The target was phage antitermination protein Q from Edwardsiella, or possibly one domain of it. Its binding site lay mainly along a helix that mixes hydrophobic side chains with arginines, and extended onto neighbouring helices and loops.

Target sequence: MFYPDCMAKADGSDLKLRTLDRVWLQGRLRMWGRWALVRRNQGAAGILSKLICDPTISKAALQRAKRAMTRSGITSEELQAIFDCIKGDRAASSLLFLSDDEGVMIDSVIARVLGAGQLNIVKEHYCHRKSCYQIAVERHEKDPSACLRTYQNRVNAWLSSAEFALFKPLRDALKKDS

The starting design was a helical minibinder of 74 residues: SDREYVLFAAYELLEKAYYDGMSIEKAKKIAREILEVAKEKGLDKLYDKMKIVFDNGLKDKEDIKKGMEFLRKQ

Structure prediction before any mutation:
Amino acid sequence: MFYPDCMAKADGSDLKLRTLDRVWLQGRLRMWGRWALVRRNQGAAGILSKLICDPTISKAALQRAKRAMTRSGITSEELQAIFDCIKGDRAASSLLFLSDDEGVMIDSVIARVLGAGQLNIVKEHYCHRKSCYQIAVERHEKDPSACLRTYQNRVNAWLSSAEFALFKPLRDALKKDS
Amino acid sequence: SDREYVLFAAYELLEKAYYDGMSIEKAKKIAREILEVAKEKGLDKLYDKMKIVFDNGLKDKEDIKKGMEFLRKQ
């Protein structure tokens, strides 16, 4: 199995994050995936904002726009939070959404730190909302030369190594704003 | 800041428990670690608030949702 240089240590020590650090990192990557997903659907989000605020808009058009965003992987709860922020019914929460500046910063760190294989898996898991199992199944279907279990192990290892590699750079980048 | 880091981790724990089907036992184990770090960092007021949320909120999805709403205000 291939490991990225940023994961491999000269002394061979076990390279693991504390549970808290892993939860924090996965949360930031989840927010980044949410940010990227909303930006990919920025046209639909703008249409939804207009449709929600205009009482003459048909329910059918509103439901079509909602379904388009849901098909892109956004959850019902995330969609409701976006609508609430658009309508001004609740303050934007920094625990739910990245600002555009934060999103661009995190995106640039991810692109700089990760190799192509790690980056692909991180995007599939966090931006496209695929489980590691689903990613492995898709890769196995495209190339059945290795068994499914082998793909599962590879995907899990690459995701873990990517998360480990990203922790300090992301922590440092986000820390400067205090 | 240490406060922002710990608060975000606490919120993300609840979000994982609510959406991803994390077991309540695993969530409580991670919650204890978060509380220990808050203590280490001297975040006594945040510790007290998070302890209330974790002690009362890690039972079912409705309680988890209330905890998430509470933490958003902190």
């Amino acid at each position: 199995m291939f490991y990225p240089d940023c994961m491999a240590k000269a002394d061979g020590s076990d390279l693991k994050l504390r549970t808290l650090d892993r939860v924090w990192l996965q949360g930031r990557l989840r927010m980044w995936g949410r940010w990227a997903l909303v930006r990919r659907n920025q046209g639909a989000a703008g249409i939804l904002s207009k449709l929600i605020c205009d009482p003459t808009i048909s329910k059918a058009a509103l439901q079509r726009a909602k379904r388009a965003m849901t098909r892109s992987g956004i959850t019902s709860e995330e969609l409701q939070a976006i609508f609430d922020c658009i309508k001004g019914d609740r303050a934007a929460s920094s625990l739910l959404f990245l600002s555009d500046d934060e999103g661009v910063m995190i995106d640039s760190v991810i692109a700089r730190v990760l190799g192509a294989g790690q980056l692909n898996i991180v995007k599939e898991h966090y931006c496209h909302r695929k489980s590691c199992y689903q990613i492995a199944v898709e890769r196995h279907e495209k190339d059945p030369s290795a068994c499914l279990r082998t793909y599962q192990n590879r995907v899990n290892a690459w995701l873990s190594s990517a998360e480990f590699a990203l922790f300090k750079p992301l922590r440092d980048a986000l820390k400067k704003d205090s | 800041s240490d406060r922002e880091y710990v608060l975000f981790a606490a919120y993300e724990l609840l979000e994982k428990a609510y959406y991803d089907g994390m077991s309540i036992e695993k969530a409580k184990k991670i919650a204890r670690e978060i509380l220990e770090v808050a203590k280490e960092k001297g975040l006594d007021k945040l510790y007290d608030k998070m302890k209330i949320v974790f002690d009362n909120g890690l039972k079912d999805k409705e309680d988890i949702k209330k905890g998430m709403e509470f933490l958003r205000k902190q």

All structures and binding outcomes here were computed, and none was measured. Each mutant was built on the best design so far, called the reference, and compared with it.

## Mutant 1: Y5Q

Binder Y5, on helix 1, rested against target L20, W24 and R171 and hydrogen-bonded to target D21. With glutamine there, computed binding went down. The mutant could not be placed reliably on the target, perhaps because glutamine lacks the broad ring that covered this patch.

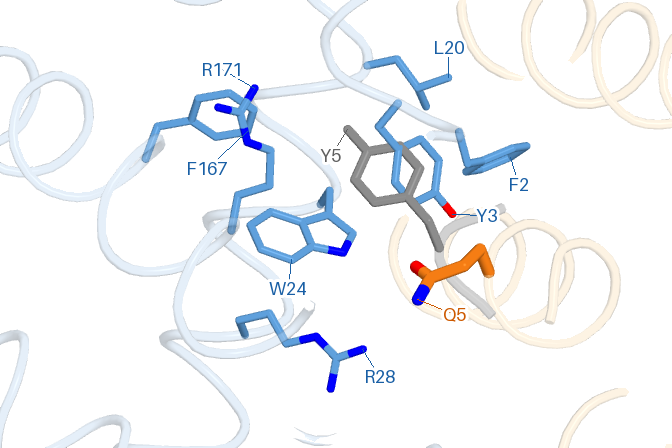
Y5Q, with the old side chain gray, the new one orange, and target residues including L20, W24 and R171 blue. Dashes in these pictures mark polar contacts in a single prediction; only those that persist from model to model count as bonds in the text.

## Mutant 2: E33M

On helix 2, binder E33 touched target T19 and L20, hydrogen-bonding to the first and to the backbone of the second. The methionine mutant ranked worse. Its placement was uncertain, and the starting design may have depended on polar bonds that methionine cannot supply.

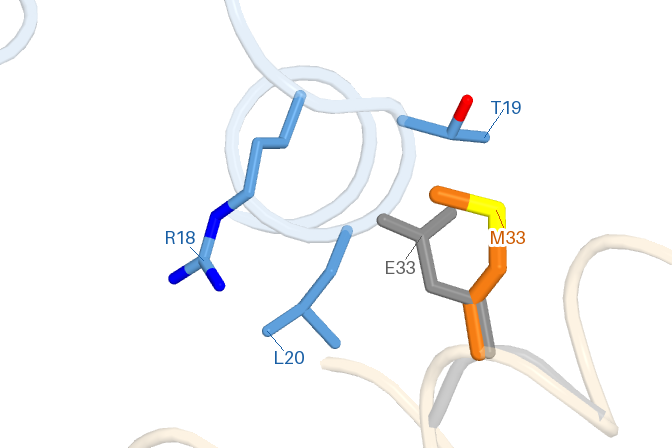
E33M laid onto the earlier pose, beside target R18, T19 and L20.

## Mutant 3: E33S

A small polar serine next replaced the same glutamate beside target T19 and L20. Predicted affinity fell, and no dependable binding geometry emerged. Serine can form hydrogen bonds, but was probably too short to reach these partners.

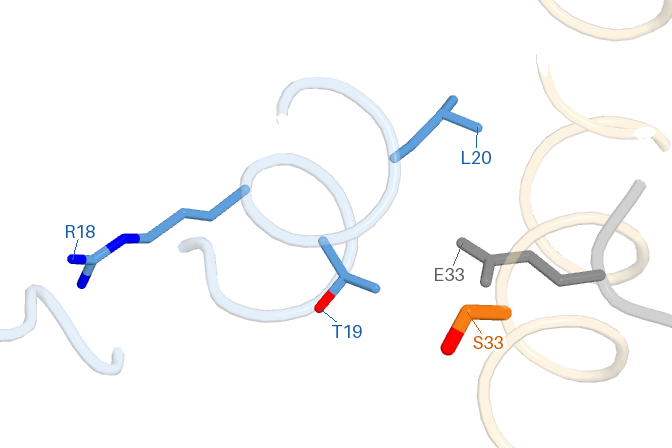
E33S with target R18, T19 and L20.

## Mutant 4: S1D

The binder's first residue, which only grazed target S178, became aspartate. This mutant was predicted to bind more weakly and had no well-defined placement. So faint an original contact did not explain the loss.

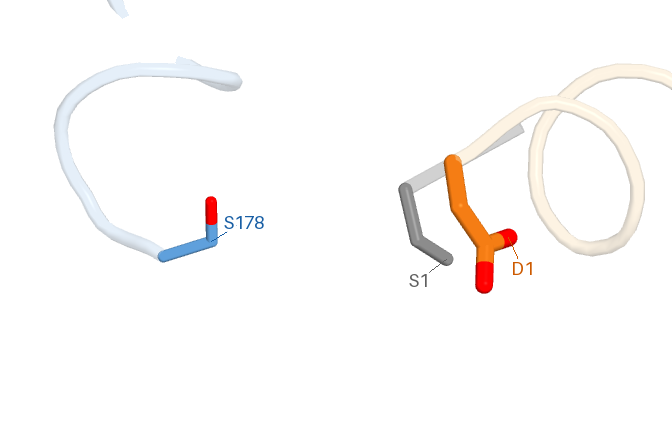
S1D near target S178.

## Mutant 5: E15D+V37E

Binder E15, on helix 1, formed salt bridges with target R30 and R34, while V37, on helix 2, leaned on target L20. The double mutant ranked better and became the reference.

D15 kept only the bridge to target R30, and E37 made a new one to target R18. Elsewhere, binder Y5 reached target F167, while binder D20 lost its bridge to target R30. The new charge pair may have outweighed the losses, but neither mutation was tested alone.

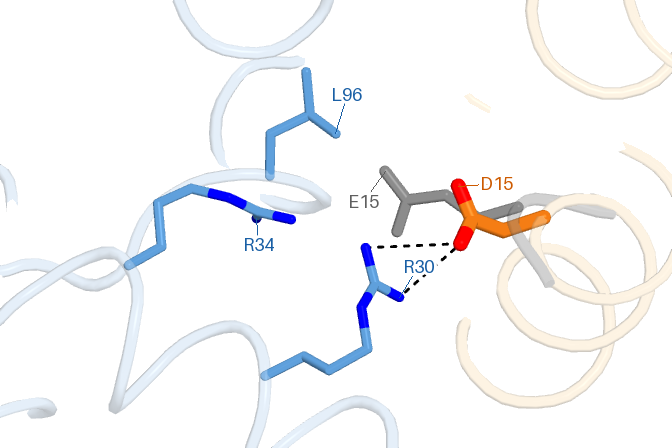
E15D with target R30, R34 and L96.

## Mutant 6: F8I

Binder F8, on helix 1, lay against target W24, G27, R28 and M31. Isoleucine raised predicted affinity sharply and was carried forward.

I8 touched the same four residues, and binder E4 gained a salt bridge to target R28, although binder D2 lost one to target R171. Glycine leaves a shallow hollow on a helix, and a compact aliphatic side chain plausibly fitted over target G27 more easily than a rigid ring.

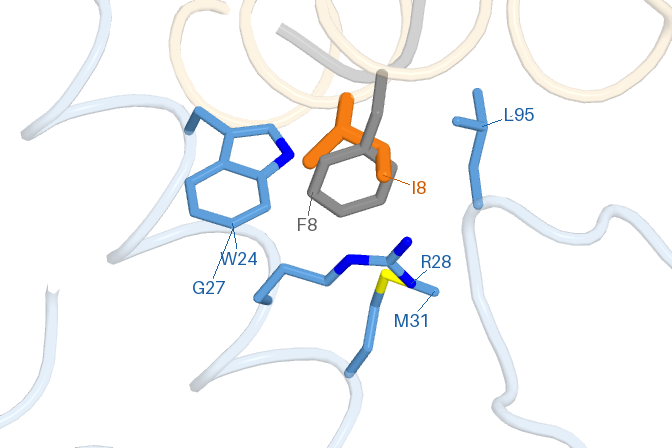
F8I among target W24, G27, R28, M31 and L95.

## Mutant 7: D15M+R72K

In the reference, binder D15 paired with target R30 and R129, and R72, on helix 4, contacted target L96. Computed binding dropped steeply. The binder adopted a different pose, in which neither new residue kept a stable contact. Removing an acid from between arginines was a likely cost, though its effect could not be separated from that of R72K.

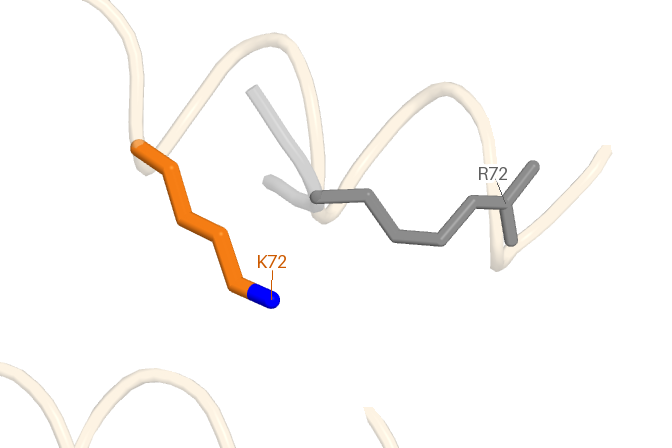
R72K with the old binder laid onto the new pose, and no target residue near enough to draw.

## Mutant 8: A9V+I30H

Binder A9, on helix 1, brushed target V23 and W24, and I30, on helix 2, touched target T19. The ranking hardly moved, so the reference stayed. V9 now pressed against target W24 and H30 still met target T19, but binder Y5 lost target L20 and binder I8 lost target M31. Gains and losses in packing may have cancelled.

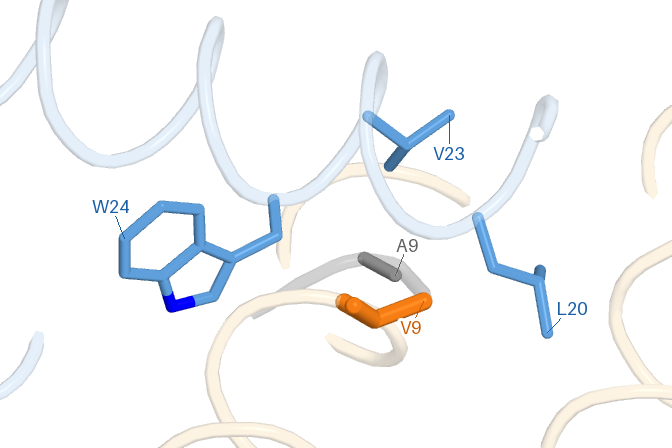
A9V beside target L20, V23 and W24.

## Mutant 9: E33S

Serine was tried again at binder E33, which in this reference touched target T19 without its earlier hydrogen bonds. Predicted affinity was essentially unchanged, and the mutation was not kept. S33 merely skimmed target L20. A mutation that had hurt the starting design was thus tolerated here, probably because the glutamate now contributed less.

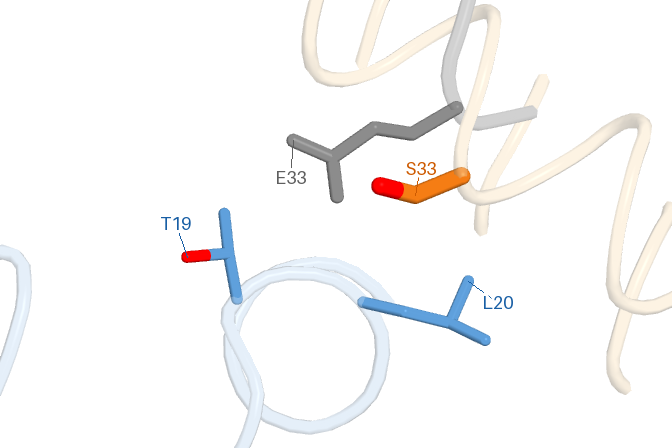
E33S with target T19 and L20.

## Mutant 10: I30V

This mutation trimmed one carbon from binder I30, next to target T19. Computed binding held level, leaving the reference in place. Valine preserved the contact, which suggested that the extra carbon added little.

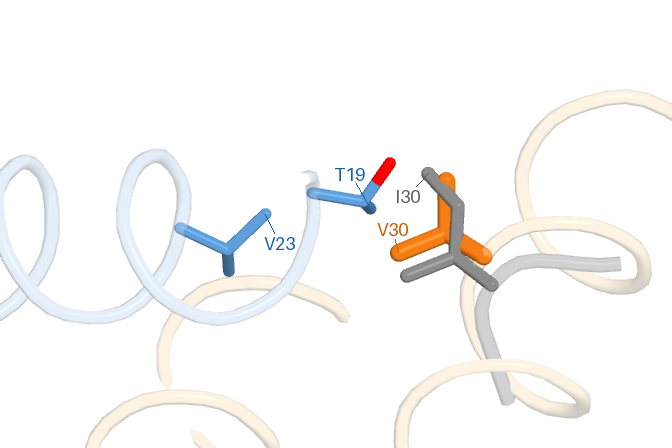
I30V near target T19 and V23.

## Mutant 11: D20R+L71M

Binder D20, on helix 1, formed a salt bridge with target R30, and L71, on helix 4, scarcely reached target L95. The pair ranked about the same and was not retained. R20 lay against target R30 despite their like charges, and M71 remained marginal. The lost bridge was apparently dispensable, perhaps because other binder acids lay near that arginine.

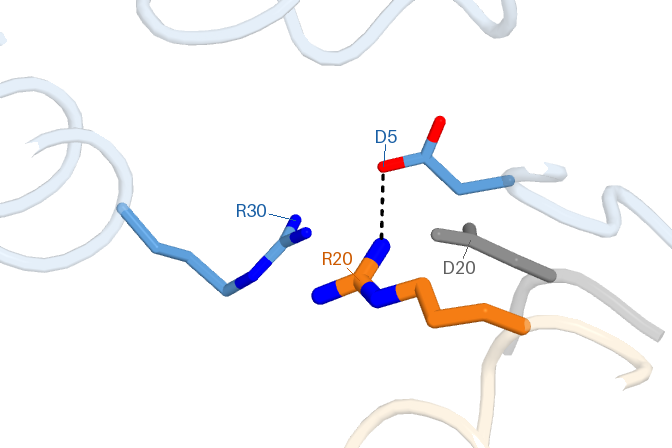
D20R with target D5 and R30.

## Mutant 12: Y19L+E33Q

Binder Y19, on helix 1, contacted target E77 and R129, hydrogen-bonding to the former, while binder E33 touched target T19. There was no clear change in predicted affinity, and the reference stood. L19 only brushed target R129, Q33 kept target T19, and binder A9 gained target V23. The tyrosine's contacts seemed either minor or compensated.

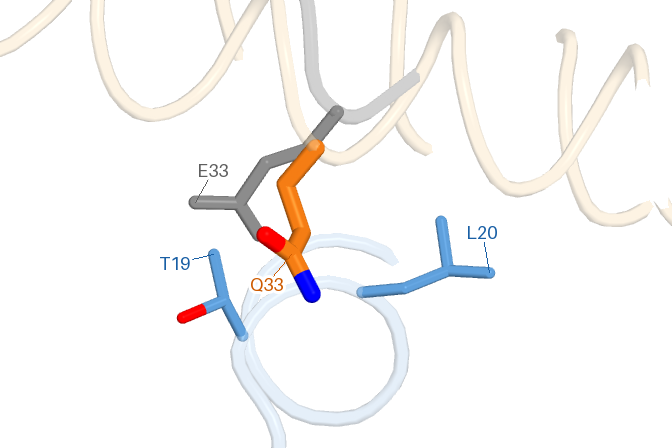
E33Q beside target T19 and L20.

## Mutant 13: E33D

Aspartate shortened binder E33, still against target T19, while preserving its charge. The mutant ranked alongside the reference and did not replace it. D33 almost lost the contact, further suggesting that this position mattered little in this background.

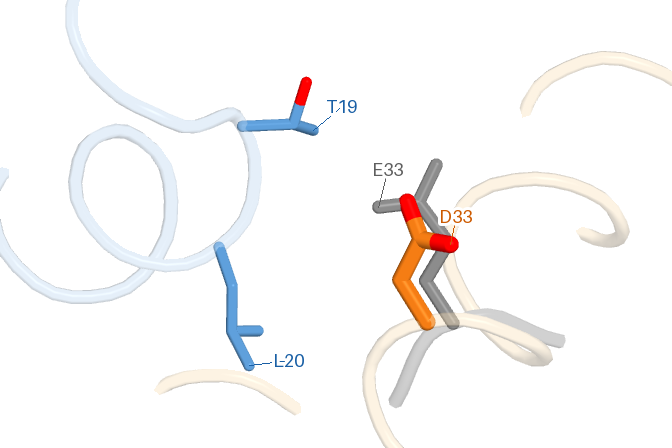
E33D near target T19 and L20.

## Mutant 14: I8V

Binder I8 covered target W24, G27, R28 and M31. With valine, computed binding stayed about the same, and isoleucine was retained. V8 lost target M31 but held the other three, so a compact branched side chain appeared sufficient.

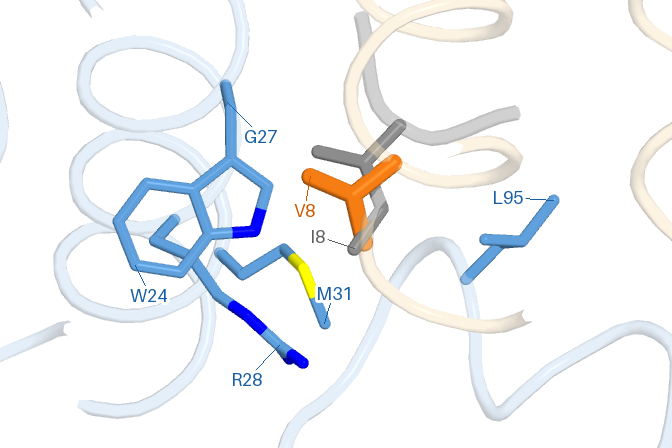
I8V among target W24, G27, R28, M31 and L95.

## Mutant 15: D15E

Binder D15, bridging target R30 and R129, reverted to the original glutamate. The mutant was predicted to bind more tightly and became the reference.

E15 lay along target R30 and formed salt bridges with both it and target R34. Binder L7 also gained target L95, and binder E33 recovered its hydrogen bond to target T19. The extra methylene probably gave the acid the reach it needed. In hindsight, V37E was the likelier source of the gain in mutant 5, although the background had since changed.

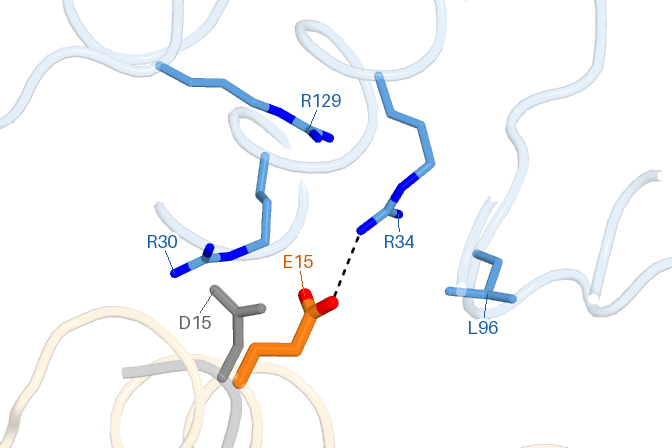
D15E with target R30, R34, L96 and R129.

## Mutant 16: K49L

Binder K49, on helix 3, had no lasting contact with the target. Leucine left predicted affinity about where it was and was not adopted. L49 made no stable contact either, consistent with a position outside the interface.

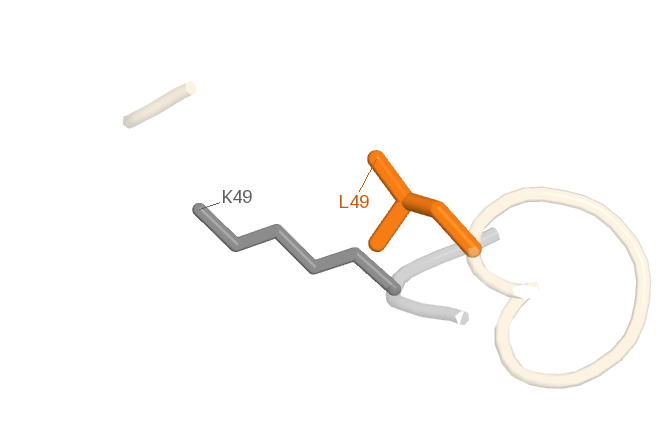
K49L, with no target residue close enough to draw.

## The final design

Mutant 15 was the best overall. It differed from the start by F8I+V37E, ranked far better than it, and had a confidently predicted interface.

Final sequence: SDREYVLIAAYELLEKAYYDGMSIEKAKKIAREILEEAKEKGLDKLYDKMKIVFDNGLKDKEDIKKGMEFLRKQ

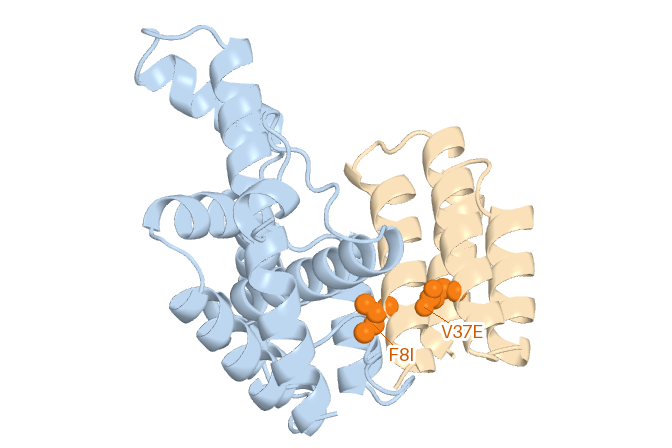
The final complex, with the target pale blue, the binder pale orange, and the side chains changed by F8I+V37E as orange spheres.

The predictions favored an interface carried by binder helix 1. It worked best with a compact branched residue, isoleucine or valine, at position 8 over target W24, G27 and R28, and with tyrosine at position 5 against target L20 and W24. Binder L7 and Y11 covered the target loop around L95, though neither was varied.

The target's arginines were matched by acids, with glutamate favored over aspartate at binder position 15, facing target R30 and R34. Glutamate at position 37 probably helped by pairing with target R18, and the untested binder E4 and E12 paired with target R28 and R30, respectively.

The predictions argued against phenylalanine at binder position 8, Y5Q, S1D and especially D15M+R72K. Binder E33 was best left alone where it formed hydrogen bonds, while the substitutions tried at positions 9, 19, 20, 30, 49 and 71, several of them in pairs, made little difference to computed binding.